Engineer: The target is a carrier domain-containing protein from Myxococcota: MTSASFGDAMTTYDETLQVTTEILKKHVDGDRTIRPNDHIQNDLGLDSLGVMELVADIEDRFHVTIPNDVLTDISTVEDVAKALVKLKAADQSASA

The starting binder is a nanobody, and both chains are numbered sequentially: QVQLVESGGGLVQAGGSLRLSCAVSGRTFSILAAGWFRQAPGKEREFVAGINVSDGNTYVADSAKGRFTISRDNAKNSVYLQMDSLKPEDTALYYCAAVAPSRSGGQIGLLGLAYWGQGTQVTVSS

Here is the predicted structure of the unmutated complex.
């Protein structure tokens, strides 16, 4: 992710949302359509163990550690994607 | 306020065993699930094992299956991770985490995974 690539905002956020949705499909019955505004537990039905597995799968796939206080602000699929975009941007800055 | 306190870490030789404990202190709420994550330096945090309190269902990661066992003791308000046949690759900081119901607003996202311990270090030498 570079500053020149921000003109392609679809590629960063939309890719993150797509990957997040793919990860969620492993934790949800396969026939259900996953929408960005679905609540992960209330709409998609992940139980508490599923939430723990989901966090680990996301962190592994995106190579991030989600701060615990950020986890408390996440309820929907798009909340995950938004948080990941912010974390990836911050991580790239810190690596410089 | 609810706190999770880990104990039982330490230095152990490969092939050895450790038992990690996670005690809930303070004003108790119903815990829906508890589990153990671990993180080695330079690696992503890994979910190692978890237990659903209501039905006792458990999860153990493939890297630990057959070696680690998670259990709970509701009378002691504690969750345990028995780690056998330890390998140097198991070296990490081990965190206890818990899911509890949100009181406010009725929303249950990842909000309930808000209780984390400070971590206990496990070091496995060859």
């Amino acid at each position: 992710m570079t500053s020149a690539s921000f003109g392609d905002a679809m590629t960063t956020y939309d890719e993150t949302l797509q990957v997040t949705t793919e990860i969620l499909k492993k934790h949800v019955d396969g026939d259900r359509t996953i929408r960005p505004n679905d609540h992960i537990q209330n709409d998609l039905g992940l139980d508490s163990l599923g939430v723990m597995e989901l966090v680990a799968d996301i962190e592994d796939r995106f190579h991030v550690t989600i701060p615990n206080d950020v986890l408390t602000d996440i309820s929907t699929v798009e909340d995950v994607a938004k948080a990941l975009v912010k974390l990836k941007a911050a991580d790239q800055s810190a690596s410089a | 306020q609810v706190q999770l306190v880990e104990s039982g870490g330490g230095l152990v030789q490969a092939g050895g065993s450790l038992r990690l404990s996670c005690a809930v202190s303070g004003r108790t709420f119903s815990i829906l699930a508890a589990g153990w994550f671990r993180q080695a330096p330079g690696k992503e945090r890994e979910f190692v094992a978890g237990i659903n309190v209501s039905d006792g269902n458990t999860y153990v990661a493939d890297s630990a299956k057959g070696r680690f066992t998670i259990s709970r003791d509701n009378a002691k308000n504690s969750v345990y991770l028995q780690m056998d046949s330890l390998k140097p690759e198991d070296t990490a900081l081990y965190y206890c985490a818990a899911v509890a119901p949100s009181r406010s607003g009725g929303q249950i996202g990842l909000l309930g995974l808000a209780y984390w311990g400070q971590g206990t270090q496990v070091t496995v030498s060859s």

How does it sit?

Analyst: Every structure and binding effect here is a computed estimate, not a measurement. The binder's A33, F37, F47, N52, Y59, V99 and L113 cover the target's helical stretch from S48 to E53. Framework R45 forms a salt bridge with target E59, while CDR3's L110 pairs its backbone with target I74. Each variant is compared with the reference, the best design so far.

Engineer: How does binding shift, if at all, with N52H?

Analyst: It is predicted to shift downward. In CDR2, N52 rests against target L49, and with histidine the complex has no reliable placement. The larger ring may not fit there.

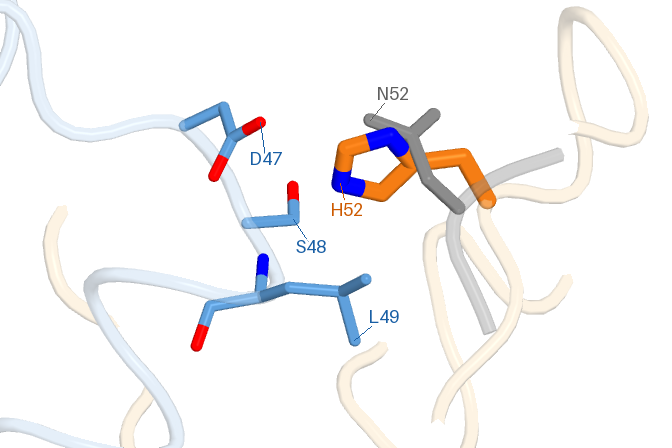
N52H near target D47, S48 and L49, with the old side chain gray, the new one orange and target residues blue. Throughout, dashed lines are the polar contacts of just the one model drawn; only those that persist from model to model count as bonds in the text.

Engineer: Would you classify V99L/Q107N as enhancing, neutral or detrimental?

Analyst: Strongly enhancing, by prediction, so this becomes the reference. In CDR3, V99 meets only target S48, whereas the longer leucine also reaches V51 and M52. The binder's N52 gains contact with target D47 and a hydrogen bond to the L49 backbone. Neither residue at 107 holds a steady contact, so added hydrophobic burial at 99 is the likelier cause, though the mutations are not separated.

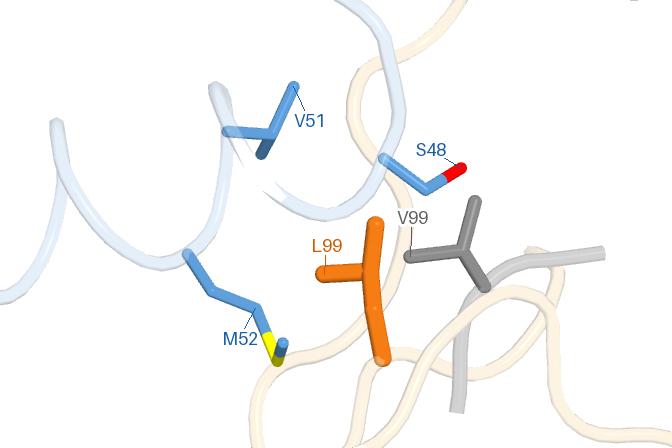
V99L with target S48, V51 and M52.

Engineer: Does L32F/L113Y impair binding?

Analyst: Yes, severely, according to the prediction. CDR1's L32 only grazes target S48, while CDR3's L113 lies against target N68 and T72. With both aromatics, no dependable complex emerges. Either ring could be too bulky.

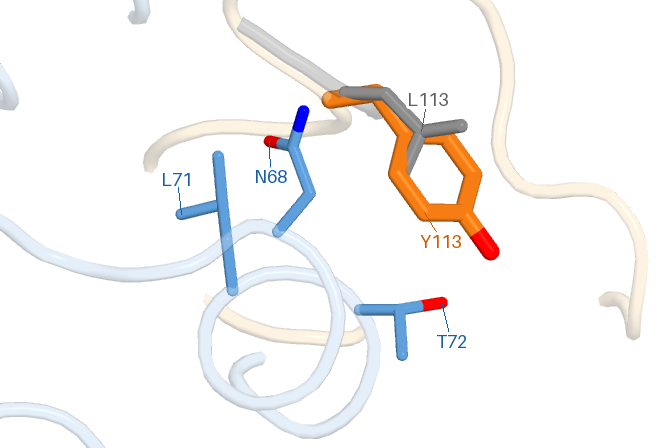
L113Y laid onto the earlier design's pose, with target N68, L71 and T72.

Engineer: Is G112S affinity-enhancing, affinity-reducing or affinity-neutral?

Analyst: Affinity-reducing in the model. This CDR3 glycine brushes target L71, and serine brushes T72 too. The binder's F47 and A97 even gain contacts with target L49 and M52, respectively, so contacts don't explain the decline. The loop may need glycine's backbone freedom.

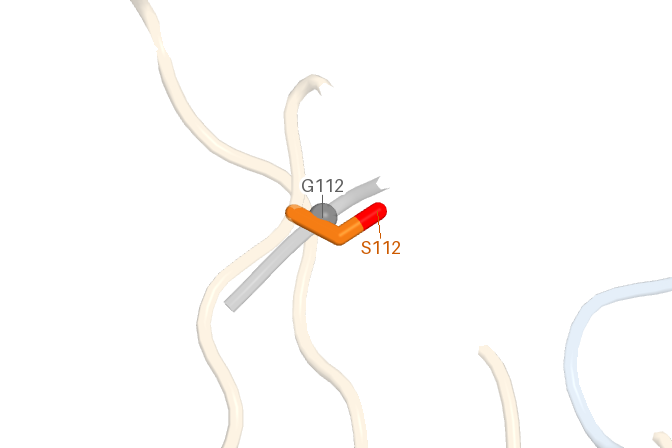
G112S, with no target residue close enough to be drawn.

Engineer: Which way does binding move with L110G, if it moves?

Analyst: Upward, as modelled, and this is the new reference. In the preceding one, L110 only skims target Q41, I74 and S75. Glycine makes a backbone hydrogen bond with target T72, and the neighbouring L111 gains backbone bonds with target L71 and I74. CDR3 seems to settle into closer main-chain pairing.

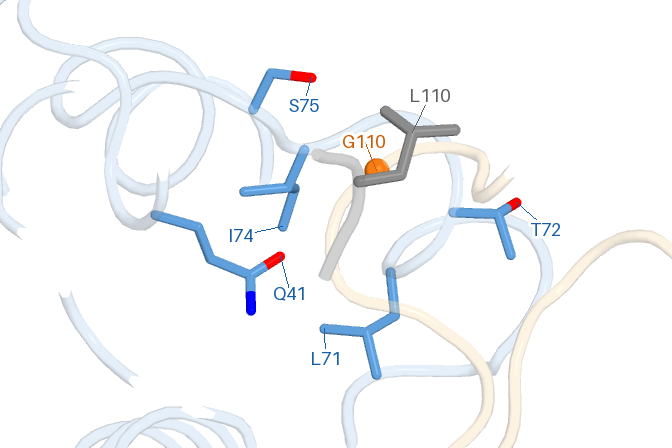
L110G with target Q41, L71, T72, I74 and S75.

Engineer: How would you classify L113I?

Analyst: As detrimental to predicted affinity. Leucine spans target N68 and T72, but isoleucine keeps only N68. The two are equally large and hydrophobic, so branching nearer the backbone probably costs the reach.

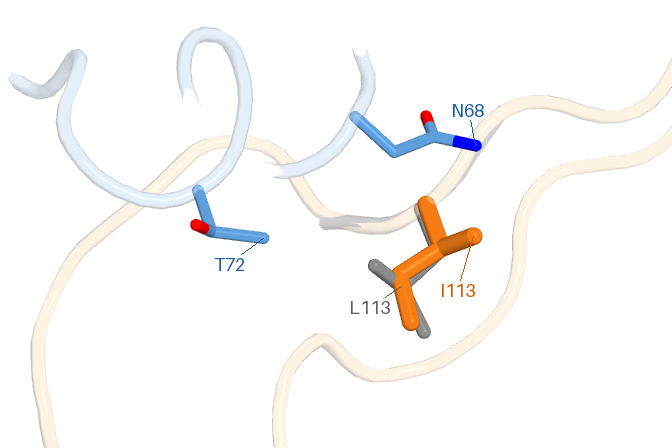
L113I with target N68 and T72.

Engineer: Is binding impaired by G110Y?

Analyst: No, predicted binding is about the same, so glycine stays. The backbone bonds from binder 110 to target T72 and from L111 to target L71 disappear. However, tyrosine lies against target D73 and S75, and the binder's R103 gains hydrogen bonds to T72 and a salt bridge with D73. These apparently compensate, so position 110 need not be small.

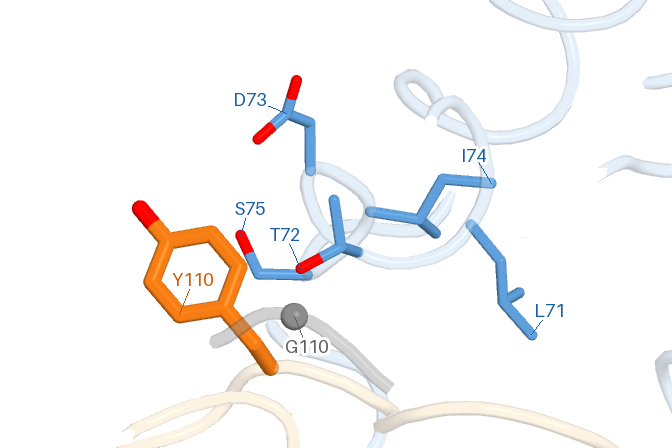
G110Y with target L71, T72, D73, I74 and S75.

Engineer: Which category does A114S fall into?

Analyst: Affinity-neutral, by prediction, and it is not kept. This CDR3 residue hydrogen-bonds to target N68 through its backbone, which serine does equally well. The binder's E44 loses a salt bridge with target R61, and S102 loses contact with target T72, at no evident cost.

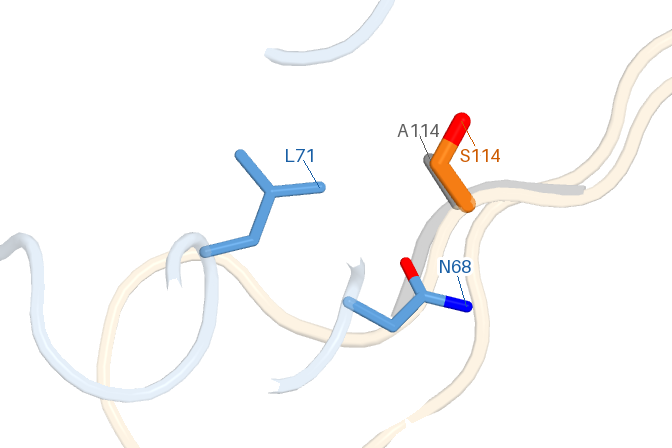
A114S with target N68 and L71.

Engineer: Does binding shift with A33T?

Analyst: No real shift is predicted, so alanine remains. In CDR1, A33 touches target S48 and L49, while threonine keeps only S48. The binder's N52 loses its hydrogen bonds to target D47 and L49, but A114 and W116 gain contact with target M52, plausibly an even trade.

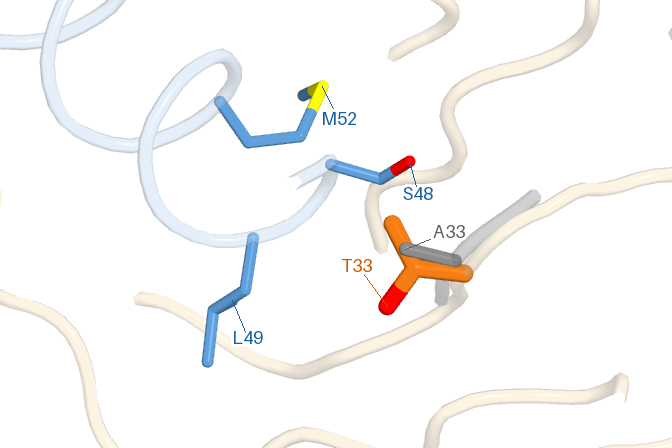
A33T with target S48, L49 and M52.

Engineer: And is A33N enhancing, neutral or detrimental?

Analyst: Highly detrimental in the model, which no longer places the binder convincingly. The space beside target S48 and L49 accepts alanine or threonine, but a longer, more polar amide may crowd it or be buried without partners.

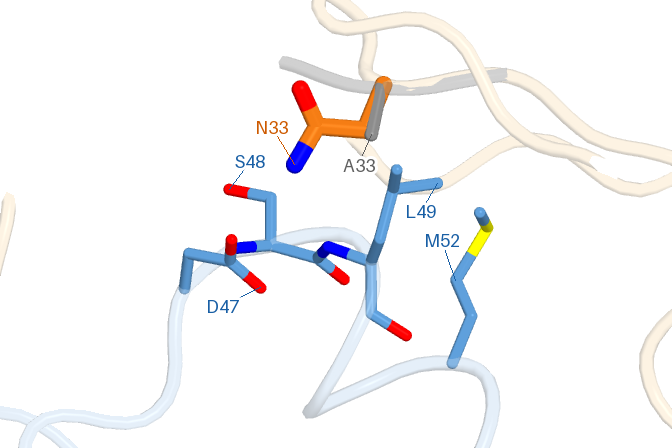
A33N laid onto the earlier design's pose, with target D47, S48, L49 and M52.

Engineer: Does L111Q weaken binding?

Analyst: Yes, the expected loss is large. L111 nestles among target I40, Q41, V51, L71 and I74, with backbone bonds to the last two. Glutamine yields no trustworthy arrangement, probably because this mostly hydrophobic pocket cannot replace the water its amide would give up.

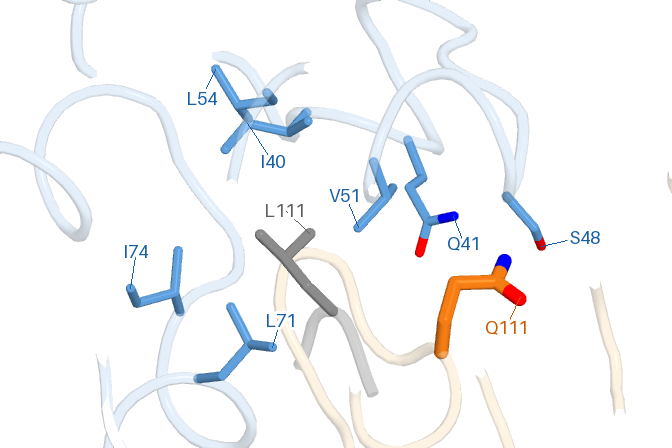
L111Q laid onto the earlier design's pose, with target I40, Q41, S48, V51, L54, L71 and I74.

Engineer: How would you categorise Y115Q?

Analyst: As reducing computed affinity. Both residues make only glancing contact with target N68. The salt bridge between binder E44 and target R61 goes, but it also goes in the neutral A114S, so it is a poor explanation. Tyrosine may instead support the base of CDR3.

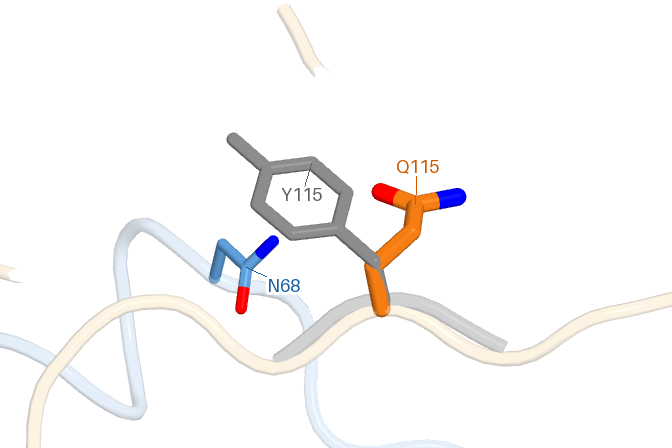
Y115Q with target N68.

Engineer: What shift, if any, comes with G109S?

Analyst: Essentially none is predicted, and the reference stands. Serine turns a faint CDR3 contact with target T72 into a fuller one, while the binder's S102 leaves T72 and E44 loses target R61. There seems to be room for a small side chain, but no reward.

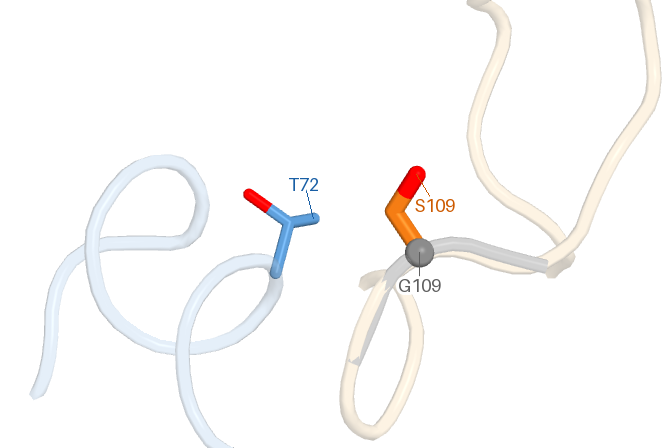
G109S with target T72.

Engineer: How do you classify I51P/N52L?

Analyst: Sharply detrimental, by prediction, with no credible binding geometry. The binder's I51 hardly reaches target L49, but N52 now hydrogen-bonds to target D47 and the L49 backbone. Leucine's side chain cannot do that, and proline may distort the strand entering CDR2. Either could be responsible.

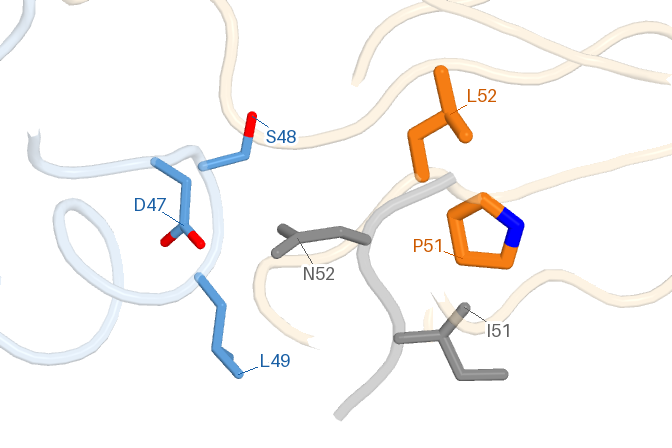
I51P/N52L with target D47, S48 and L49.

Engineer: Does N52S/G110V impair binding?

Analyst: Yes, modelled binding is weaker. The shorter serine still touches target L49 but loses D47 and asparagine's hydrogen bonds. Valine leans on target T72 without glycine's backbone bond. The binder's A33 also loses target L49, and E44 loses target D60 and R61. Both mutated sites give something up, so neither can be singled out.

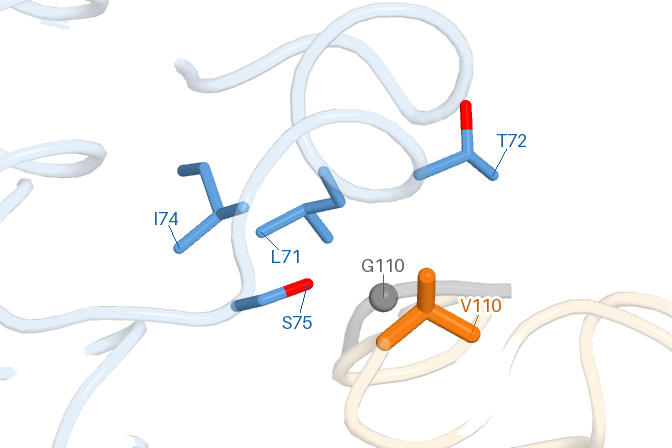
G110V with target L71, T72, I74 and S75.

Engineer: Is G35Y/G110Q affinity-enhancing, affinity-reducing or affinity-neutral?

Analyst: Greatly affinity-reducing in the prediction, which finds no settled complex. In the reference, CDR1's G35 just reaches target M52, and G110 bonds to the target's T72 backbone. Since 110 tolerates tyrosine, crowding at 35 is the likelier problem, though that is not isolated.

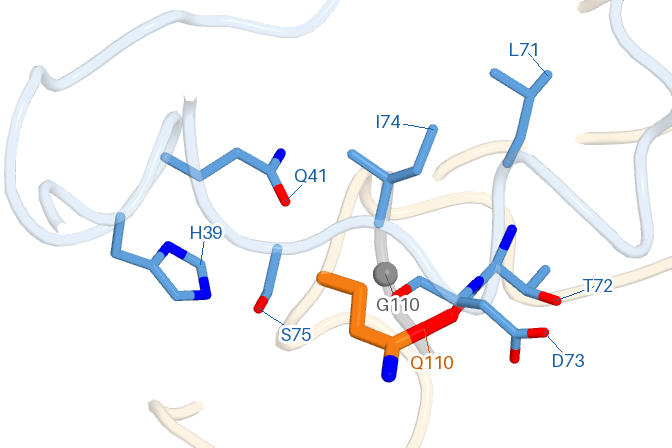
G110Q with target H39, Q41, L71, T72, D73, I74 and S75.

Engineer: How does binding respond to A114L?

Analyst: The predicted shift is upward, making this the reference. Leucine keeps the backbone bond to target N68 and extends onto M52 and V55, hydrophobic surface that neither alanine nor serine covers. That presumably outweighs binder E44 losing target R61 and approaching the like-charged D60, and binder S102 leaving target T72.

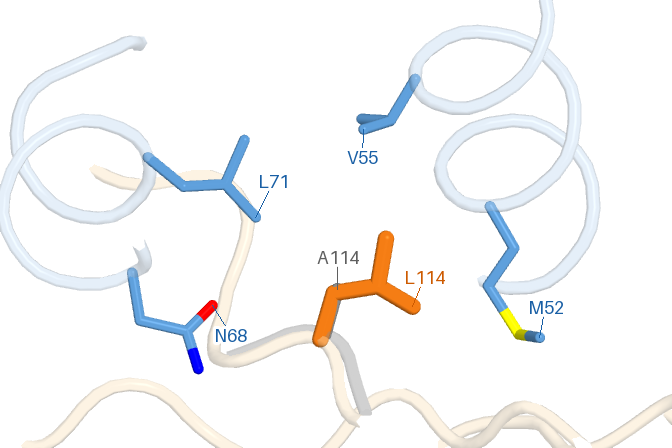
A114L with target M52, V55, N68 and L71.

Engineer: Which design is best overall?

Analyst: The one carrying V99L/Q107N/L110G/A114L, with a confidently modelled interface and far better predicted binding than the start: QVQLVESGGGLVQAGGSLRLSCAVSGRTFSILAAGWFRQAPGKEREFVAGINVSDGNTYVADSAKGRFTISRDNAKNSVYLQMDSLKPEDTALYYCAALAPSRSGGNIGGLGLLYWGQGTQVTVSS

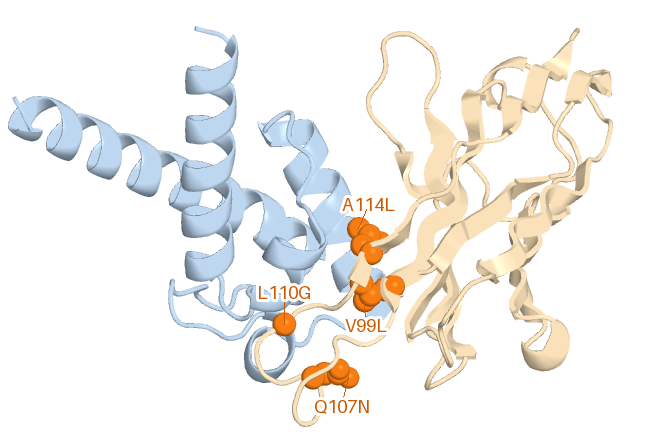
The whole final complex, with the target pale blue, the binder pale orange and side chains that differ from the start as orange spheres.

Engineer: What does this target want from a binder?

Analyst: The predictions favor leucines along CDR3: L99 and L114 over the target's V51, M52 and V55, L111 in the pocket by target I40 and I74, and L113 across target N68 and T72. They also favor CDR3 backbone bonds to target N68, L71 and I74, with glycine or tyrosine at binder 110 and the original G112 and Y115 retained.

Near target D47 to L49, they favor the binder's hydrogen-bonding N52 and a compact residue at 33. Framework F37, F47 and W116 supply aromatic cover for the target helix, and R45 pairs with the acidic E59 and D60 of the target.

They argue against amides at binder 33 and 111, histidine at 52 and isoleucine at 113. Aromatics at 32, 35 or 113 and proline at 51 are suspect too, although they appear only in paired mutations.